A tryptophan on one strand of the target, an RES domain-containing protein from Actinomycetes, offered a broad aromatic surface to the binder, a 121-residue nanobody. Every structure and binding outcome described here was predicted by computation, and none was measured.

Target sequence: MVRAPPGTTAWRSAAGDARARLDSGRLRTASNQGIGSGASGPAGVVIVFRHSALGYSFFWEAPEQPAARWHRKSEGPVQYLANTPDGAWAEFLRHEGITEEIDLDGIKRTLWAIDIAEEELAVPRLPETTLHGGQDSYEDCQNEAASLRTAGHTGLSTTSAALMSGAAGGWQTREGLRPGPESDGQVYVLFGSRPEAVAWKVVDEGCPPSEILAVVRHLEI

Starting nanobody: QVQLQESGGGLVQAGGSLRLSCTYSGQILSLYVMGWFRQAPGKERETVATIITFNGNTQYADAVKGRFTISRDNAKDTVYLEMNSLKPEDTAVYYCASYDILSFRGKWDNWGQGTQVTVSS

Folding the sequences together gives this model.
Amino acid sequence: MVRAPPGTTAWRSAAGDARARLDSGRLRTASNQGIGSGASGPAGVVIVFRHSALGYSFFWEAPEQPAARWHRKSEGPVQYLANTPDGAWAEFLRHEGITEEIDLDGIKRTLWAIDIAEEELAVPRLPETTLHGGQDSYEDCQNEAASLRTAGHTGLSTTSAALMSGAAGGWQTREGLRPGPESDGQVYVLFGSRPEAVAWKVVDEGCPPSEILAVVRHLEI
Amino acid sequence: QVQLQESGGGLVQAGGSLRLSCTYSGQILSLYVMGWFRQAPGKERETVATIITFNGNTQYADAVKGRFTISRDNAKDTVYLEMNSLKPEDTAVYYCASYDILSFRGKWDNWGQGTQVTVSS
Repeated sequence: MVRAPPGTTAWRSAAGDARARLDSGRLRTASNQGIGSGASGPAGVVIVFRHSALGYSFFWEAPEQPAARWHRKSEGPVQYLANTPDGAWAEFLRHEGITEEIDLDGIKRTLWAIDIAEEELAVPRLPETTLHGGQDSYEDCQNEAASLRTAGHTGLSTTSAALMSGAAGGWQTREGLRPGPESDGQVYVLFGSRPEAVAWKVVDEGCPPSEILAVVRHLEI
Repeated sequence: QVQLQESGGGLVQAGGSLRLSCTYSGQILSLYVMGWFRQAPGKERETVATIITFNGNTQYADAVKGRFTISRDNAKDTVYLEMNSLKPEDTAVYYCASYDILSFRGKWDNWGQGTQVTVSS
């Protein structure tokens, strides 16, 4: 975790556990797996993005995980992903309360691109104000996620709480990664382990572009 | 900054083949989509083919599907465009470009100088 308030050591704990697994289990990386495939990706699979601390796996692997919008403590592993790199940064910046350009300089995180199945994810039935709300909306989100788990769903997808409307960079990730129209940000939340997941390390030490600050729904002070 | 250098253009008869190369240098880990573009005189530059370098997924313009193949050799920091069954309408300056997905909104930020491909009838 590059720059975090003291109360967010959760990212570091996940990173510590993932680092041990990376060292002992040899995780897939983007640098060596994507060469020469040449074909469009499989139907129903999209490329999504997630950051990790330096030297850690692309997913949190332990059931012990700090609570967040869509899970309570000890409901892990739960993975949070965005449909664009900008969206992944926006989620991080909002979560960490980073609002000033000068505070970006210390941020260094690994960016991962990950294939996920698009068609298996539930859509939470919550009002937009709850979906985009601050920490006071978390209990409603966590209750909805628990209901979706009980109903047998393996994850959810919904609008990004962190990106302003229309602010997702123009990406199309079906059958390739290419420019597309501006759109709303999308986040994907995966419940449980995904040992078969395929991911690529896009960048070892990424830093958010400063322009993203202007399009984040920052938490109120 | 990333620098791109194209090579392999030239004159070829219709039905012939060429392979274009684009060698790149600089911070490679920020180059996650590479593309070939072309521009005929008096026309807009158009996408020919793209490749996601980390997973190898490709996209082709309809006009070149089945005839052109984009590929990458990570050991040589090179992206290729194999062009087969060339037609006179493929005549253009071909450009290599990189798409920086780490910049805000992503952009085709780096372009080579171009290499001329001329297909005679």

Numbering runs sequentially along each chain, with no antibody scheme applied. The tryptophan was target W200, and F54 and N55 of the binder's CDR2 lay against it. In CDR1, binder Y32 met target V202 on the same strand. CDR3 spread over target P85, the W171 and P179 loop region, and a patch around I212. Each step altered the baseline, the best design up to that point, and was compared with it.

The first step changed L to S at position 31, in CDR1, and the variant was predicted to bind far more tightly than the start. The leucine had made no lasting contact, and the serine only grazed target V202. The binder settled differently, however: its S30 reached target V202 and its I101 reached target L177, while its Y32 and V33 lost their contacts. The small side chain probably helped by allowing this new seating. The variant became the baseline.

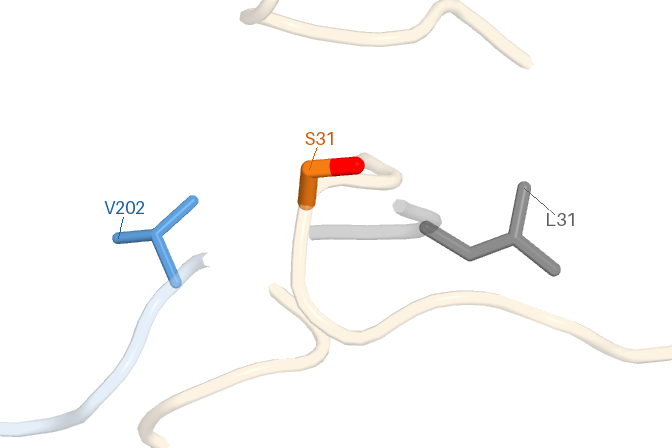
L to S at position 31 beside target V202, with the old side chain in gray, the new one in orange and target residues in blue. Each close-up shows one of several predicted models, with close polar atoms joined by dashes; the text follows the consensus of the predictions, so the two can differ.

With Y to L at position 99 and W to Y at position 108, both in CDR3, the modelled binding was about as good as the baseline's. Binder Y99 had rested against target W171 and P179, and the leucine held neither. The smaller ring at 108 still covered target P179. Binder F104 gained a contact with target D86, while binder T58 lost a backbone hydrogen bond to target G38. Neither substitution was kept.

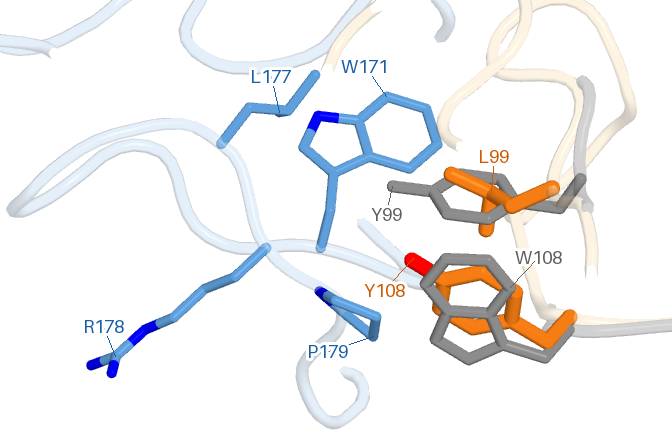
Y to L at position 99 and W to Y at position 108, with target W171, L177, R178 and P179.

T to M at position 53, in CDR2, together with Y to L at position 99, was likely a wash for predicted binding. The threonine had only brushed target P5, and neither new side chain found a stable partner. Binder Y99 had now been removed in two different pairings without a net cost, which suggested that its contacts were dispensable. The baseline stayed.

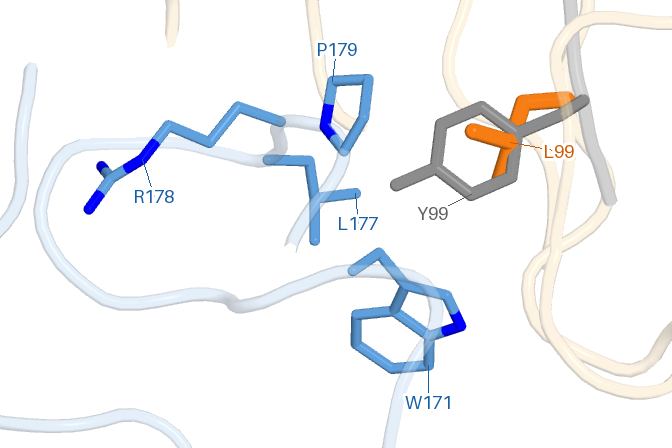
Y to L at position 99, with target W171, L177, R178 and P179.

The next step combined F to V at position 54 with F to Y at position 104, and in the predictions it fell far short of the baseline. Binder F54 had nestled among target A113, L177, W200 and V202, and binder F104 had lain against target E211, I212 and V215. The variant could not be placed reliably on the target, so there were no new contacts to read. Either substitution could have been responsible, and both were dropped.

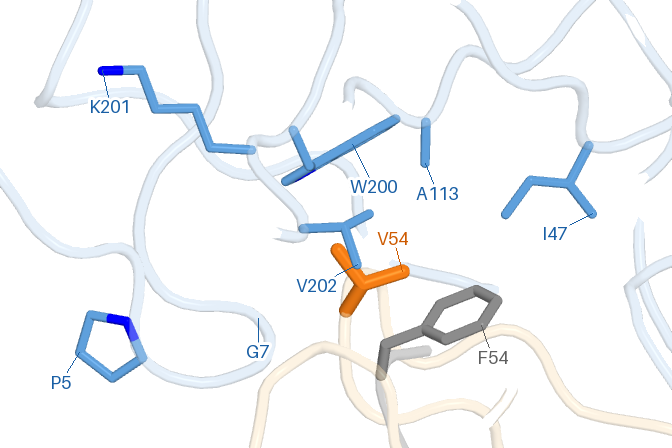
F to V at position 54, with target residues including I47, A113, W200 and V202.

For S to D at position 30 and L to F at position 102, predicted affinity went sharply down. Binder S30 had sat against target V202, whereas the aspartate only skimmed that area. At 102, in CDR3, the leucine had touched target P85, V202 and V203, while the phenylalanine met target L111, V203 and G206. Binder I101 also lost target P85. A charge beside a nonpolar patch or an oversized ring might have unseated the binder, but the two could not be separated. The pair was discarded.

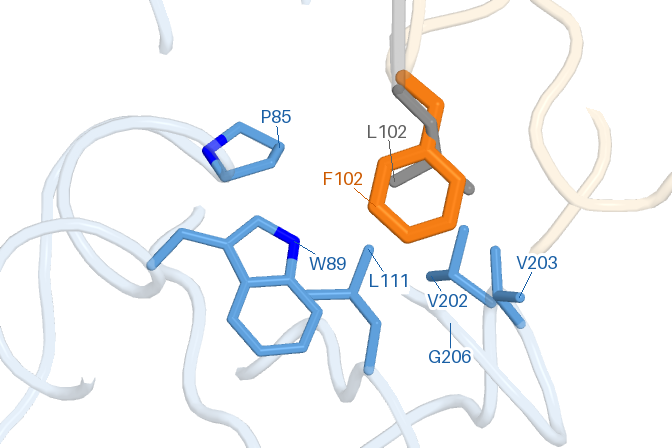
L to F at position 102, with target residues including P85, L111, V203 and G206.

M to I at position 34, in CDR1, left predicted binding essentially unaffected. Neither side chain held a contact with the target, consistent with a position that usually points into the nanobody's core. The binder moved and its F104 picked up target D86, but the baseline was retained.

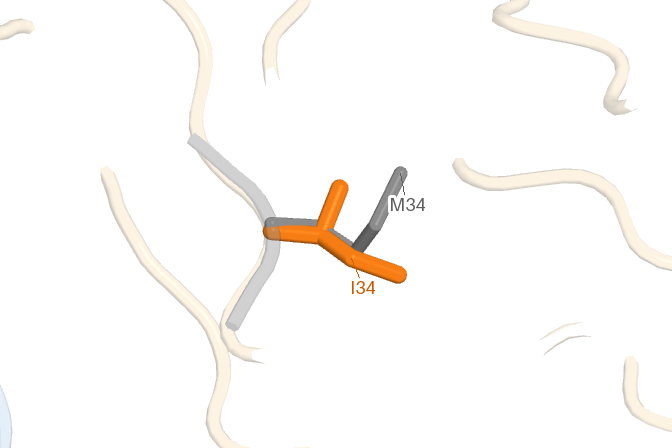
M to I at position 34, with no target residue close enough to be drawn.

The variant with V to L at position 33 and N to Q at position 55 was predicted to bind much less tightly than the baseline. Both longer side chains gained contacts. Binder L33 lay against target L177 and P179, where the valine had just grazed L177. Binder Q55 kept target W200, added I47 and hydrogen-bonded to D115. Meanwhile, binder S30 and L102 lost target V202, and binder I101 lost target L177. The local gains seemed to come at the expense of the overall fit, and neither substitution was carried forward.

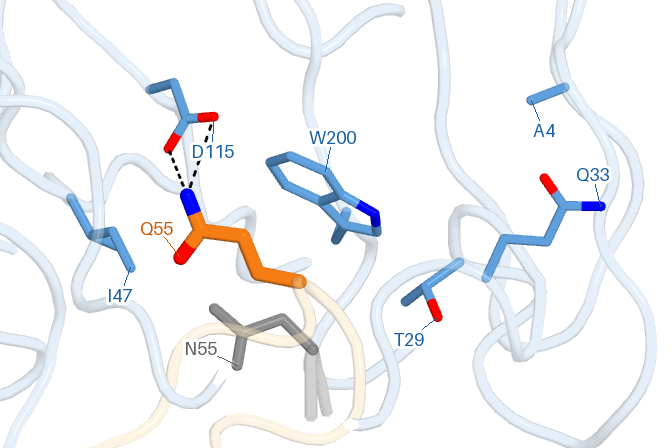
N to Q at position 55, with target residues including I47, D115 and W200.

With F to Y at position 54 and F to L at position 104, the target was engaged far worse in the model. No dependable placement emerged to compare with the contacts of the two phenylalanines. A hydroxyl at 54 might sit poorly among the nonpolar residues around target W200, but the substitution at 104 left the cause open. The baseline stood.

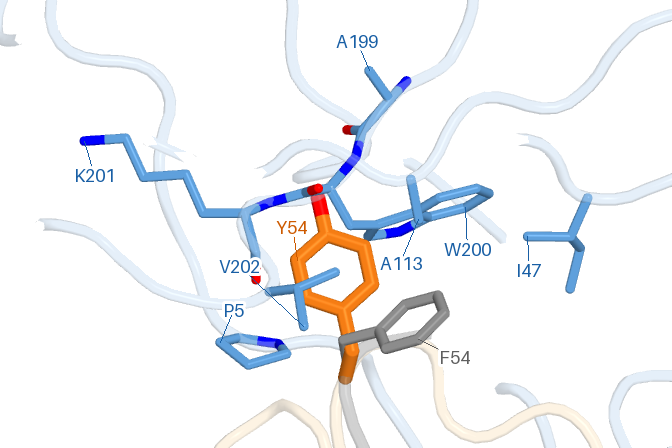
F to Y at position 54, with the variant laid onto the earlier design's pose, near target I47, A113, W200 and V202.

T to K at position 53 was likely a setback for predicted binding. The binder shifted, and a glancing contact with target P5 gave way to an equally faint one with target T8, which did little to explain the loss. Methionine had been tolerated here in a paired substitution, so charge was a more plausible cause than length. The threonine was kept.

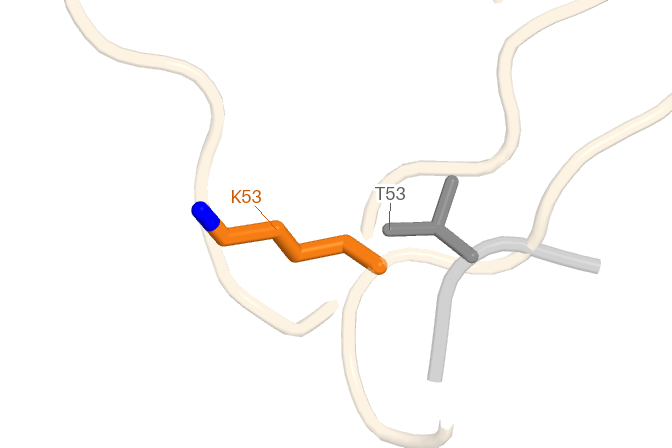
T to K at position 53, with no target residue close enough to be drawn.

The pairing of S to N at position 30 with F to P at position 104 outperformed the baseline in the predictions. Binder N30 kept the contact with target V202 and added a hydrogen bond to the backbone of target K201. Position 104 left the patch around target I212, and the proline lay against target G169, G170 and W171. Glycines leave the backbone exposed, which may suit a compact, rigid ring. Among other rearrangements, binder Y99 traded target W171 for R178, and binder I101 lost target V202. Neither substitution could be credited alone, and both entered the new baseline.

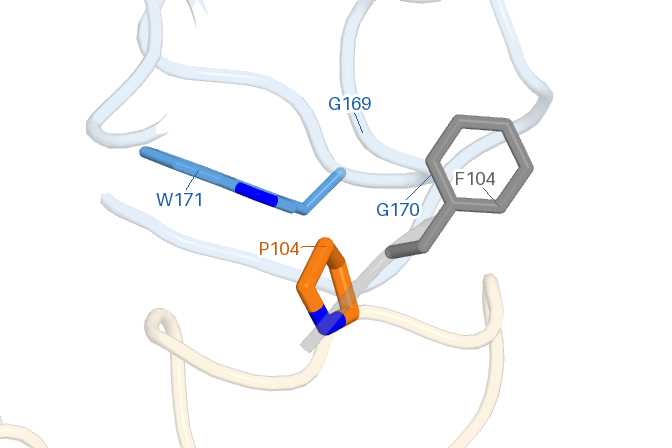
F to P at position 104, with the old binder laid onto the new pose, beside target G169, G170 and W171.

For F to V at position 54, this time alone, computed affinity dropped steeply. In the new baseline, the ring filled a hydrophobic pocket formed by target I47, A113, L177, W200 and V202. Valine reached only W200 and V202, presumably leaving much of the pocket empty. This substitution might therefore have been enough to cause the earlier loss in its pairing with position 104. It was not kept.

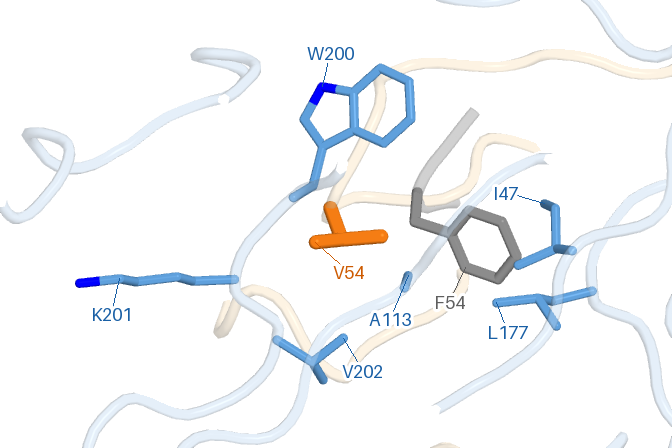
F to V at position 54, with target I47, A113, L177, W200, K201 and V202.

S to M at position 31 greatly diminished predicted binding. The methionine made fuller contact than the serine, lying against target V202 and V203, but binder N30 lost target V202 and binder I101 lost target P85. Both leucine and methionine had now fared far worse than serine here, suggesting that bulk at 31 disturbed the seating of the binder. The serine stayed.

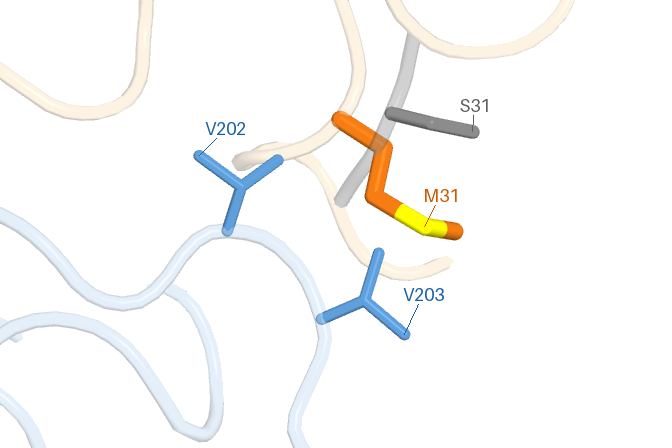
S to M at position 31, with target V202 and V203.

The variant with Y to F at position 99 was expected to bind about as tightly as the baseline. Removing the hydroxyl cost the hydrogen bonds to the backbone of target L177 and R178, while the ring lay along target L177, R178 and P179. Those bonds apparently added little net benefit, in keeping with the earlier tolerance of leucine. The baseline was unchanged.

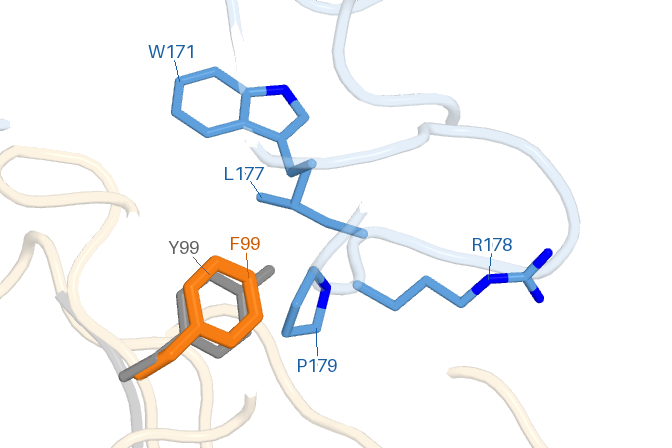
Y to F at position 99, with target W171, L177, R178 and P179.

With F to I at position 54, modelled binding was much poorer than the baseline's. Isoleucine touched target A113 and W200 but missed I47, L177 and V202. Binder Y99 also slipped off target R178, and binder L102 off target V203. Hydrophobicity alone seemed unable to replace the reach of a flat ring, and the substitution was dropped.

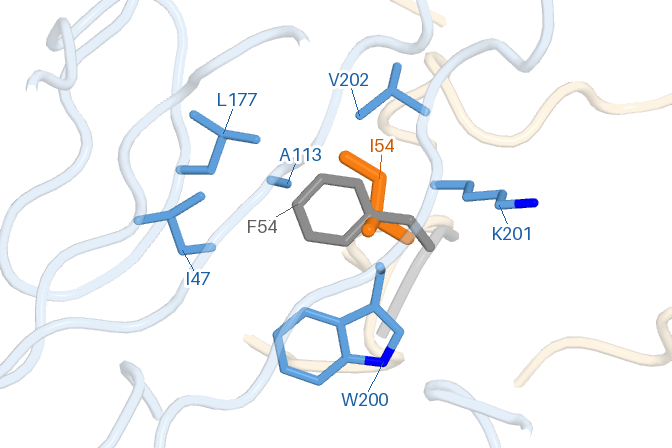
F to I at position 54, with target I47, A113, L177, W200, K201 and V202.

F to P at position 54 was likely a large setback for predicted binding. The proline made no lasting contact with the pocket and may also have reshaped CDR2. In the altered arrangement, binder N57 met target W200 and hydrogen-bonded to target D115, which did not make up for the missing ring. The phenylalanine was retained.

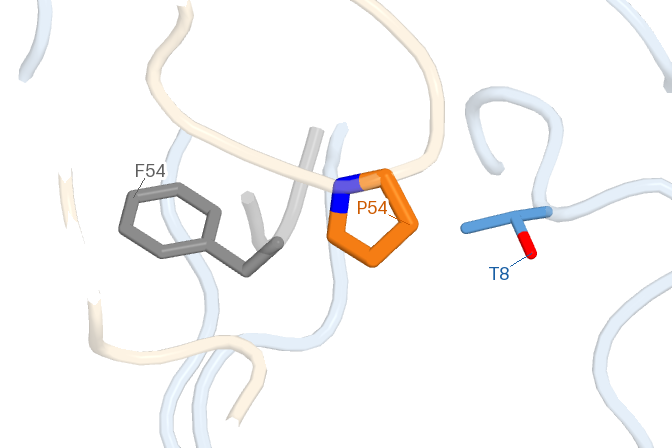
F to P at position 54, with the old binder laid onto the new pose, near target T8.

N to L at position 57, in CDR2, with R to K at position 105, in CDR3, roughly matched the baseline in the predictions. Neither original residue had a stable contact. The leucine found target L27 with no evident gain, and the lysine remained unengaged. Neither substitution was adopted.

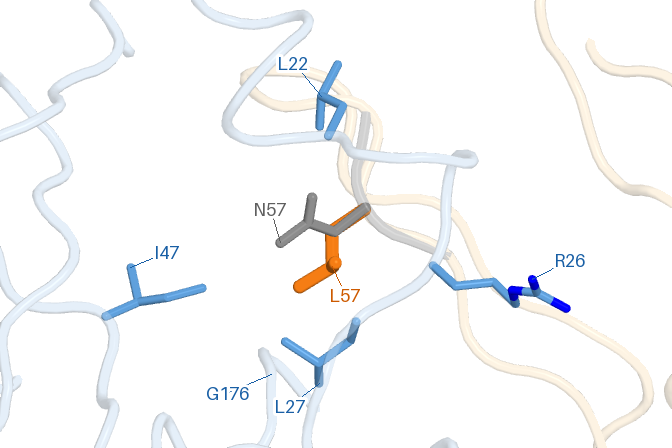
N to L at position 57, with the old binder laid onto the new pose, near target residues including L22, R26 and L27.

The best design overall carried S to N at position 30, L to S at position 31 and F to P at position 104. It was predicted to bind far better than the start, and its interface was modelled with confidence.

Final nanobody: QVQLQESGGGLVQAGGSLRLSCTYSGQILNSYVMGWFRQAPGKERETVATIITFNGNTQYADAVKGRFTISRDNAKDTVYLEMNSLKPEDTAVYYCASYDILSPRGKWDNWGQGTQVTVSS

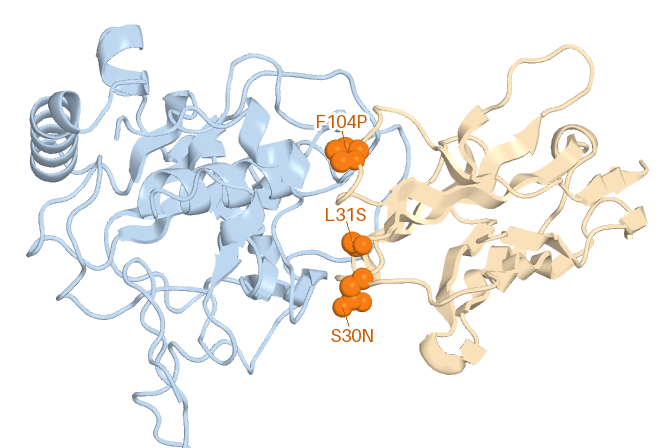
The whole final complex, with the target in pale blue, the binder in pale orange and the side chains that differ from the start as orange spheres.

Above all, the predictions favored phenylalanine at binder position 54, filling the pocket between target I47, A113, L177, W200 and V202, and a small residue such as serine at 31. They favored asparagine at 30, bonded to the target's strand backbone, together with proline at 104 against the target's G169 to W171 loop, although these were tested only as a pair. Aliphatic side chains at binder 101 and 102 covered the nonpolar surface around target P85 and V203. Binder positions 34, 57, 99, 105 and 108 tolerated the substitutions tried.

The predictions weighed against smaller, nonaromatic residues at 54, bulk at 31 and lysine at 53. Aspartate at 30 with phenylalanine at 102, longer side chains at 33 and 55, and tyrosine at 54 with leucine at 104 were disfavored only as pairs. Added contacts were a poor guide to predicted binding when they displaced those the binder already made.